# Minibinder variants against the Acidiferrobacter outer-membrane lipoprotein carrier protein

The target was the outer-membrane lipoprotein carrier protein from Acidiferrobacter.

Target sequence: MTMMGRRFLRIVLWWTVLMPAPVLGADLARFFATVHTLHGRFTQIVRDRHGHVVSRGHGQVWLERPGRFRWDYAAPYREQIVGHGRQVWLYDPGLAQATRYKASAALGRTPALLLAGDGHLSGLFAVQTLADHDGLRWVRLRPRGHGQGFRWIRIAYRGVRIRRIVVRDAMGQTTDIRLHDLHWNMALPSSTFRFRPPPHTAIVYQ

Starting minibinder sequence: MRTVHSVRYETPSGMSLPREFYYELKRQIDAQDPEPGATILNVGGKRFLVEIEERDGRLVATARQLD

All structures and binding effects described here were predicted by computation, and none was measured.

## The first helix and neighbouring segments

Trial 1 made R8M and R19T in the starting design, the first baseline, and the variant underperformed in silico. In the binder's first strand, Arg8 had rested against target Val204 and Gln206. In its first helix, Arg19 had lain against target Tyr77 and formed salt bridges with Glu79 and Asp92. Threonine is short and uncharged, so it probably suited that acidic patch poorly, but the variant had no reliable pose and either change could have been responsible.

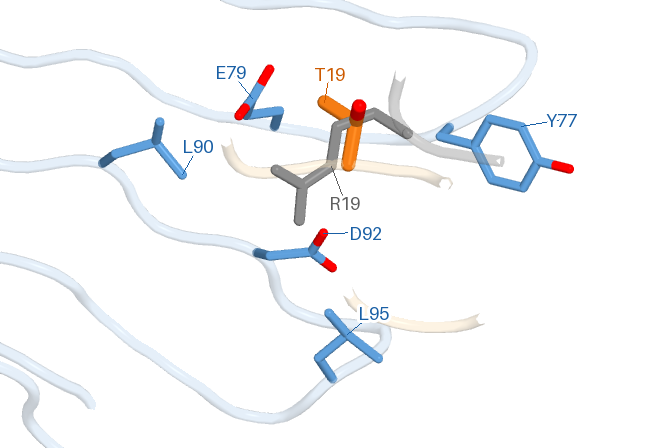
R19T laid onto the baseline pose near target Tyr77, Glu79 and Asp92, with the old side chain gray, the new one orange and target residues blue. In every panel, a dashed line is a polar contact in that particular model; only those that persist from model to model count as bonds in the text.

Trial 2 tried R8F and R19H, and the predicted effect was negative. Both of the binder's long, charged side chains gave way to rings. Histidine is shorter than arginine and mostly neutral, making it a less likely partner for target Glu79 and Asp92, although the new contacts could not be modelled with confidence.

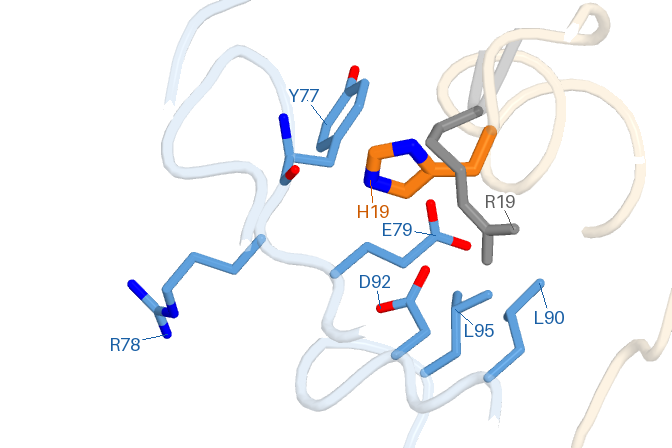
R19H near target Tyr77, Glu79 and Asp92.

With M15S and R19L, trial 3 underperformed the baseline in silico. Binder Met15, in the loop before the helix, had touched target Gly108, Val167 and Asp169. Serine offered much less nonpolar surface, and leucine could not replace the salt bridges of binder Arg19. No dependable complex emerged to show how either residue fitted.

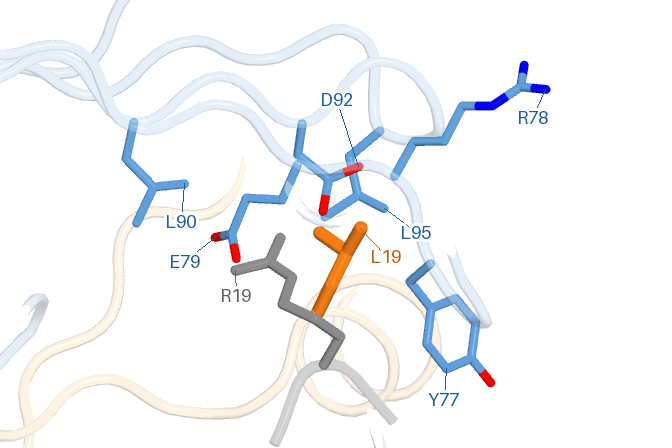
R19L laid onto the baseline pose near target Tyr77, Glu79 and Asp92.

Trial 4 paired Y9F with Y23L and had a negative predicted effect. Binder Tyr9 had made a backbone hydrogen bond with target Gln206. Binder Tyr23 had nestled against target Tyr77, Asp92, Gly94 and Leu95, also hydrogen-bonding to Asp92. Leucine lacks both the flat ring and the hydroxyl, a plausible cost, but the pose was uncertain and Y9F may have contributed.

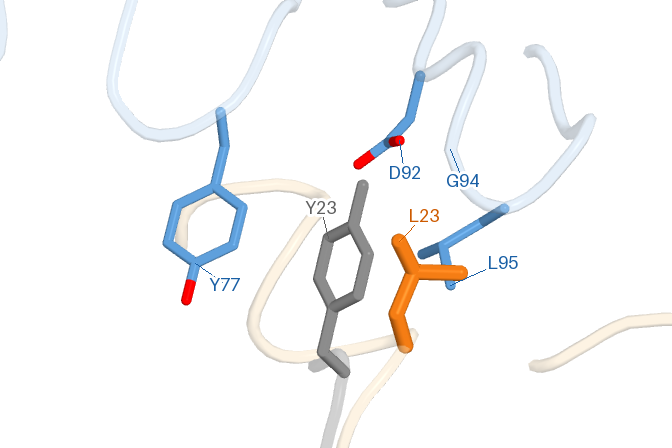
Y23L laid onto the baseline pose near target Tyr77, Asp92, Gly94 and Leu95.

## The binder's strands

V7D, the only change in trial 5, underperformed in silico. Binder Val7 had joined the first strand to target Gln97 through a backbone hydrogen bond. Valine favors strand geometry and aspartate does not, so the change may have unsettled this segment. The variant could not be placed reliably, and the starting design remained the baseline.

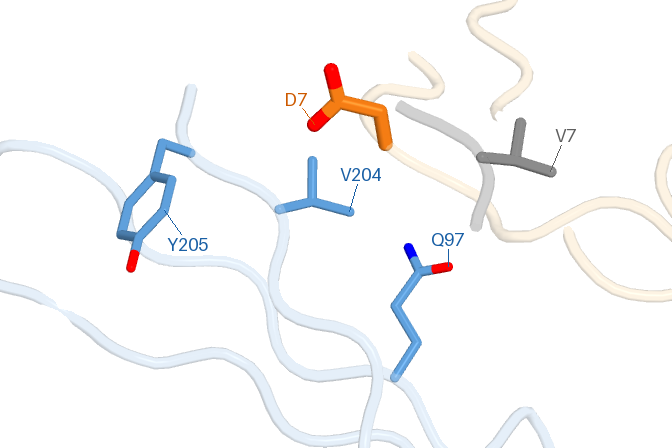
V7D laid onto the baseline pose near target Gln97, Val204 and Tyr205.

Trial 6 made K46R in the binder's third strand, and the predicted effect was positive. Lysine had made no lasting contact, whereas arginine hydrogen-bonded to target Gln173, probably helped by its longer reach and broad guanidinium group. Hydrogen bonds also appeared from binder Glu20 to target Ser55, and from binder Arg8 and Tyr23 to the target backbone at Tyr205 and Gly94, respectively. K46R was carried forward.

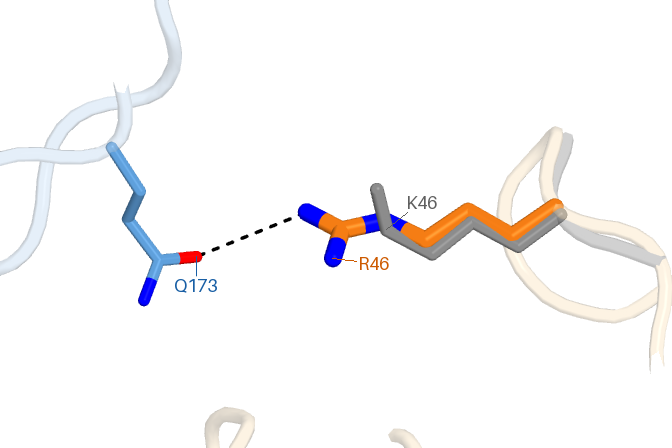
K46R beside target Gln173.

## The helix face and the loop before it

Trial 7 combined E20P and Y22R, and the variant outperformed the baseline by a wide margin in silico. Binder Pro20 replaced the glutamate's hydrogen bond to target Ser55 with close packing, while staying against target Tyr77. Proline is often well suited to the start of a helix. Binder Tyr22 had only grazed target Leu95, but Arg22 formed salt bridges with target Glu79 and Asp92. Removing an acid and adding a base plausibly suited this acidic patch, though neither change was tested alone.

The surrounding contacts shifted too. Binder Arg19 gained packing against target Tyr73 and a hydrogen bond to the backbone of target Arg56, and binder Pro12 met target Met171. Target Asp92 lost its salt bridge with binder Arg19 and its hydrogen bond with binder Tyr23, while binder Pro18 left target Ser55. Both changes joined the baseline.

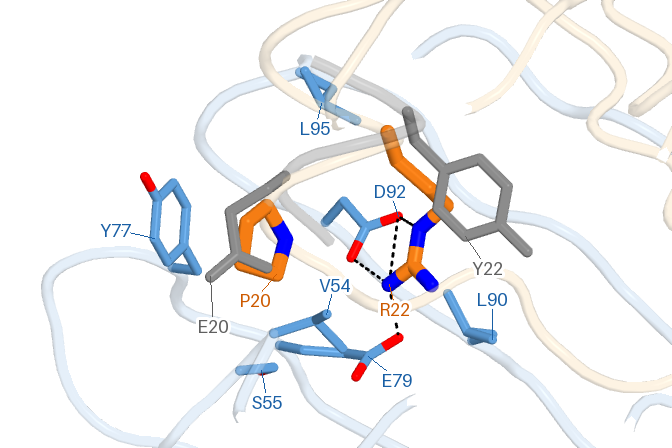
E20P and Y22R near target Ser55, Tyr77, Glu79 and Asp92.

For S13H and P18W in trial 8, the predicted effect was negative. Binder Ser13 had rested on target Gly149, and His13 made a backbone-to-backbone hydrogen bond there. Binder Trp18 kept the proline's contact with target Gln173 and also reached Val46 and Val54. Elsewhere in the loop, binder Ser16 settled against target Arg109, while binder Met15 left target Gly108 and Phe150 and replaced binder Pro12 against target Met171. The larger side chains may have gained their contacts at the expense of the loop's overall fit.

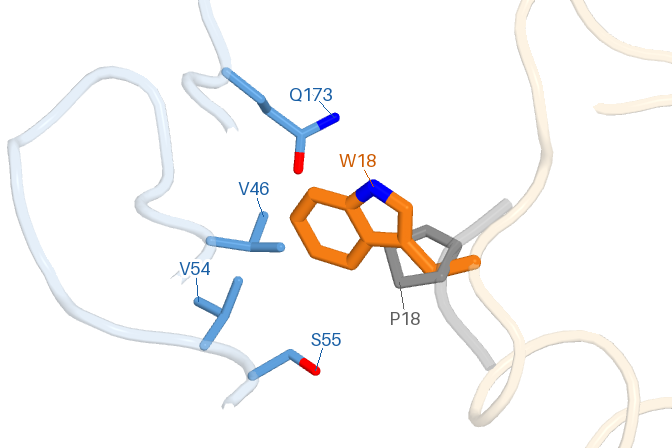
P18W near target Val46, Val54, Ser55 and Gln173.

Trial 9 introduced R19K and Y23F, which together greatly underperformed in silico. Binder Lys19 kept the packing and the salt bridge with target Glu79, but lost arginine's hydrogen bonds to the target backbone at Arg56 and Tyr77. Binder Phe23 likewise kept its packing but lost tyrosine's bonds to the target backbone at Arg78 and Gly94. This suggested that charge and shape alone were not enough, although the cost could not be divided between the changes.

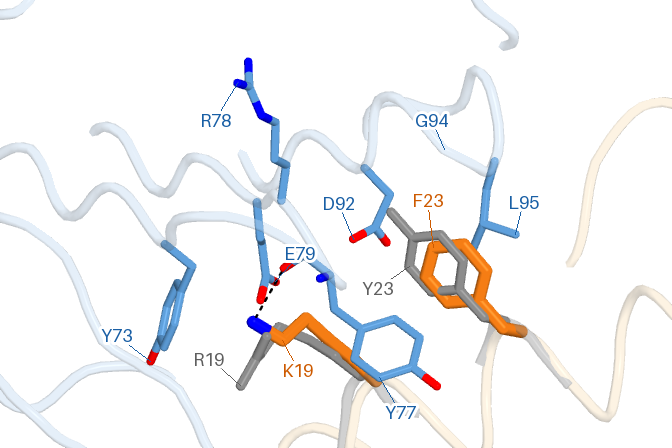
R19K and Y23F near target Tyr73, Tyr77, Arg78, Glu79 and Gly94.

In trial 10, R19Y alone had a strongly negative predicted effect. Binder Tyr19 lay against target Tyr77, Asp92 and Leu95, without arginine's contact with Tyr73, its salt bridge with Glu79 or its bonds to the target backbone. Binder Pro20 also came away from target Tyr77, and binder Tyr23 lost its hydrogen bonds. Arginine therefore appeared to help seat the whole helix.

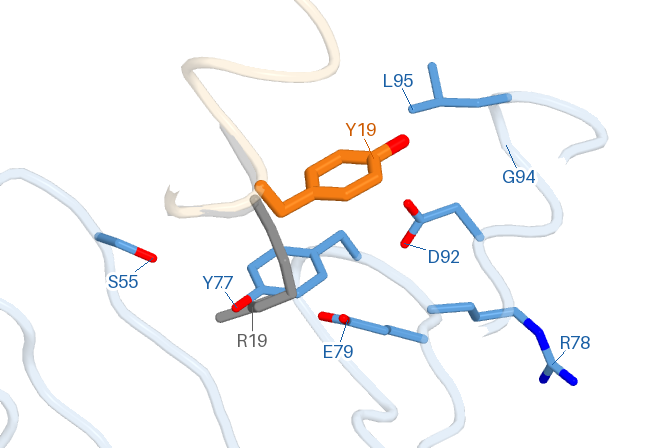
R19Y near target Tyr77, Glu79, Asp92 and Leu95.

Trial 11, with K26Y and D67S, underperformed in silico. Binder Tyr26 touched target Leu95 just as the lysine had. At the binder's C-terminus, Asp67 had brushed target Met171, and Ser67 found no stable partner. These small differences did not explain the result.

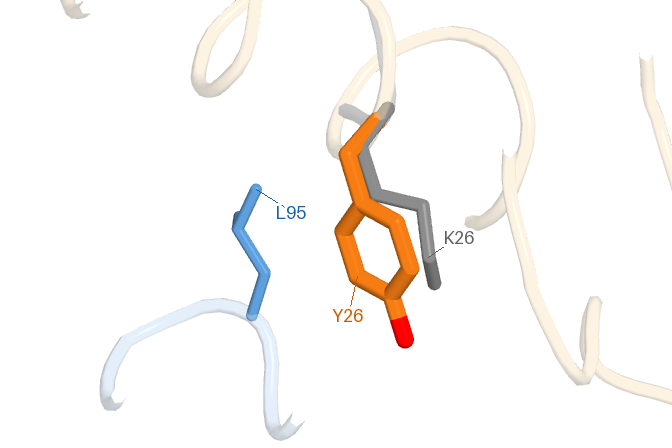
K26Y beside target Leu95.

Trial 12 made M15L and Y23R, and the predicted effect was strongly negative. Binder Leu15 stayed on target Gly108 and met Asp169, but lacked methionine's contacts with Gly149 and Phe150. Binder Arg23 covered the same target residues as tyrosine, without the hydrogen bonds to the backbone of Arg78 and Gly94. Either the branched leucine's different fit or the missing bonds could have contributed.

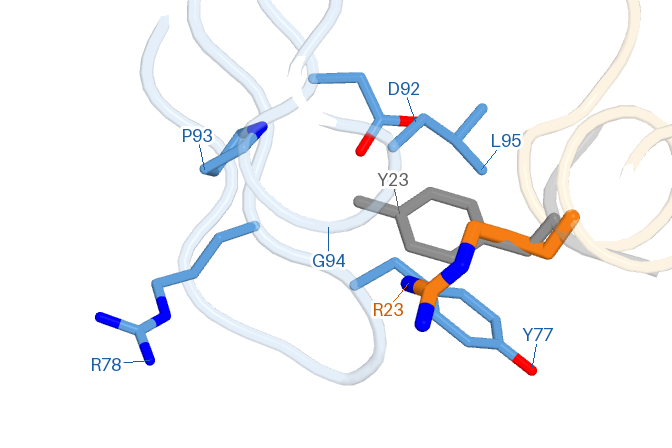
Y23R near target Tyr77, Arg78, Gly94 and Leu95.

Trial 13 applied M15S and R19L to the current baseline, and the variant underperformed heavily in silico. Its placement on the target was unresolved. Serine was probably too small to cover target Gly108, Gly149 and Phe150 as binder Met15 had, and leucine's side chain could make none of the polar contacts of binder Arg19.

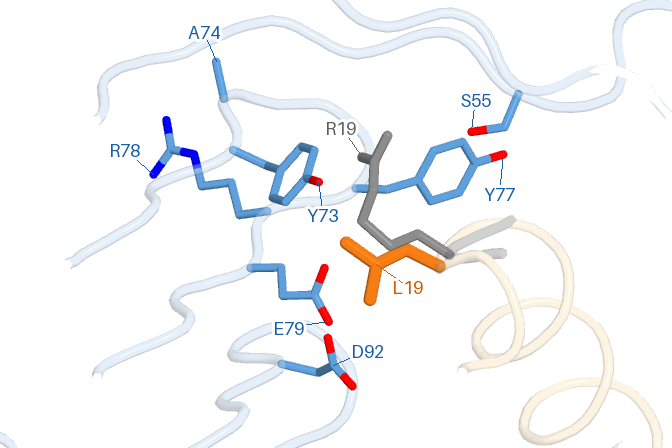
R19L laid onto the baseline pose near target Tyr73, Tyr77 and Glu79.

## Across the strand, loop and helix

With R8V and S16L, trial 14 outperformed the baseline in silico. Binder Val8 only skimmed target Val204 and Gln206, where arginine had packed more fully. Binder Leu16 exchanged serine's hydrogen bond to target Arg109 for packing against Leu90 and Arg109. Binder Met15 also gained target Pro111, while binder Arg19 lost its salt bridge with target Glu79. Added nonpolar contact in the loop, valine's preference for strands, or both may have outweighed the losses. Both changes were kept.

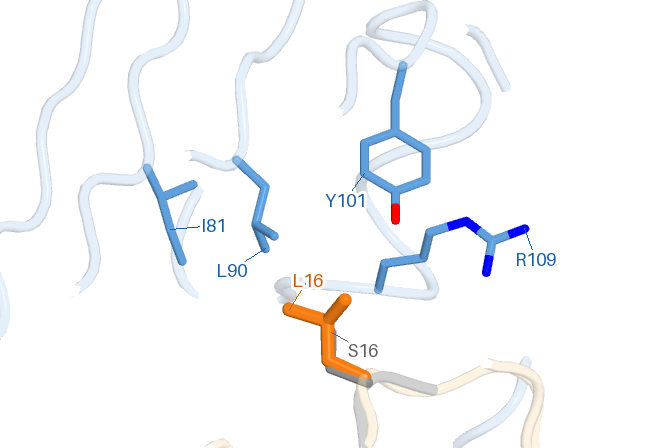
S16L near target Ile81, Leu90, Tyr101 and Arg109.

H5F and Y9E followed in trial 15, with a large negative predicted effect. Binder Phe5 sat against target Ala202 as histidine had, while Glu9 lost tyrosine's faint contact with target Leu95. Binder Val8 packed more closely against target Val204, but binder Met15 lost target Pro111 and Phe150, and binder Phe21 lost target Val54. The direct contacts explained little, so the changes may have acted by disturbing the binder's own shape.

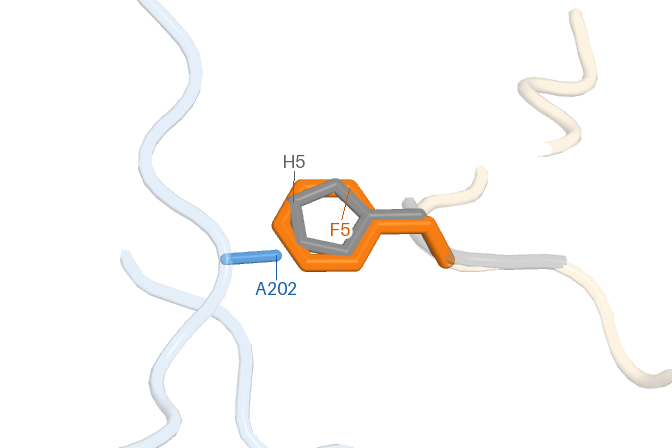
H5F beside target Ala202.

Trial 16 tested Y23R alone, and it underperformed in silico. Binder Arg23 retained contact with target Tyr77 and Leu95, kept the hydrogen bond to the backbone of Arg78 and added a salt bridge with Asp92. However, it neither touched nor hydrogen-bonded to target Gly94, and binder Met15 slipped off target Pro111. The new charge pair apparently did not make up for tyrosine's fit.

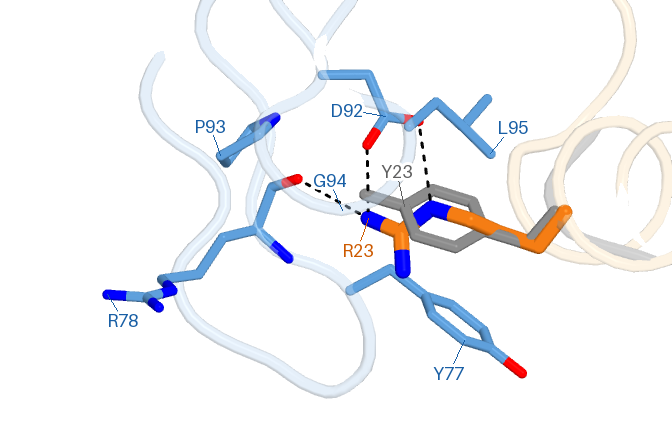
Y23R near target Tyr77, Arg78, Asp92, Gly94 and Leu95.

## The whole interface

The best design overall came from trial 14 and carried R8V, S16L, E20P, Y22R and K46R. It far outperformed the starting design in silico, and its interface was predicted with confidence.

Final sequence: MRTVHSVVYETPSGMLLPRPFRYELKRQIDAQDPEPGATILNVGGRRFLVEIEERDGRLVATARQLD

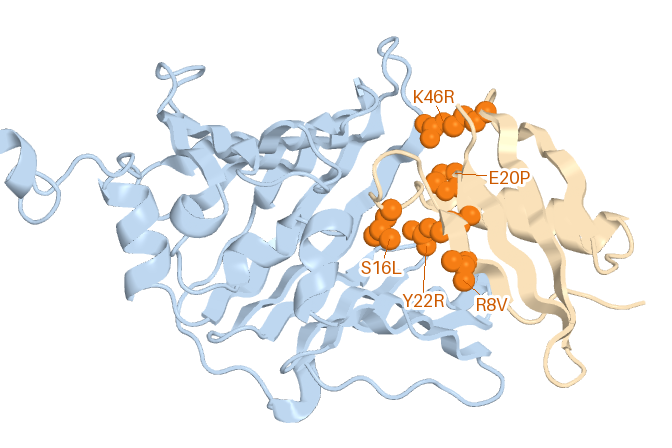
The final complex, with the target pale blue, the binder pale orange and side chains that differ from the start as orange spheres.

The predictions favored a binder helix that combined positive charge with hydrogen bonds to the target backbone. That meant arginine at binder position 19, lying against target Tyr73, Tyr77 and Glu79 and bonding to the backbone of Arg56 and Tyr77. It also meant tyrosine at binder position 23, with a ring to pack against target Tyr77, Gly94 and Leu95 and a hydroxyl for hydrogen bonding. Binder Pro20 and Arg22 were favored as a pair, with the arginine facing target Glu79 and Asp92.

Beyond the helix, the predictions favored binder Arg46 reaching target Gln173, and nonpolar loop side chains: binder Met15 against target Pro111 and Phe150, and binder Leu16, introduced with Val8, against target Leu90 and Arg109. The evidence for both loop positions came only from paired changes.

In the binder, the predictions argued against aspartate in place of Val7, tyrosine in place of Arg19 and arginine in place of Tyr23. They also disfavored the pairs S13H with P18W, H5F with Y9E, and K26Y with D67S. Every variant that replaced binder Met15, Arg19 or Tyr23 underperformed in silico, even when the changes were chemically conservative.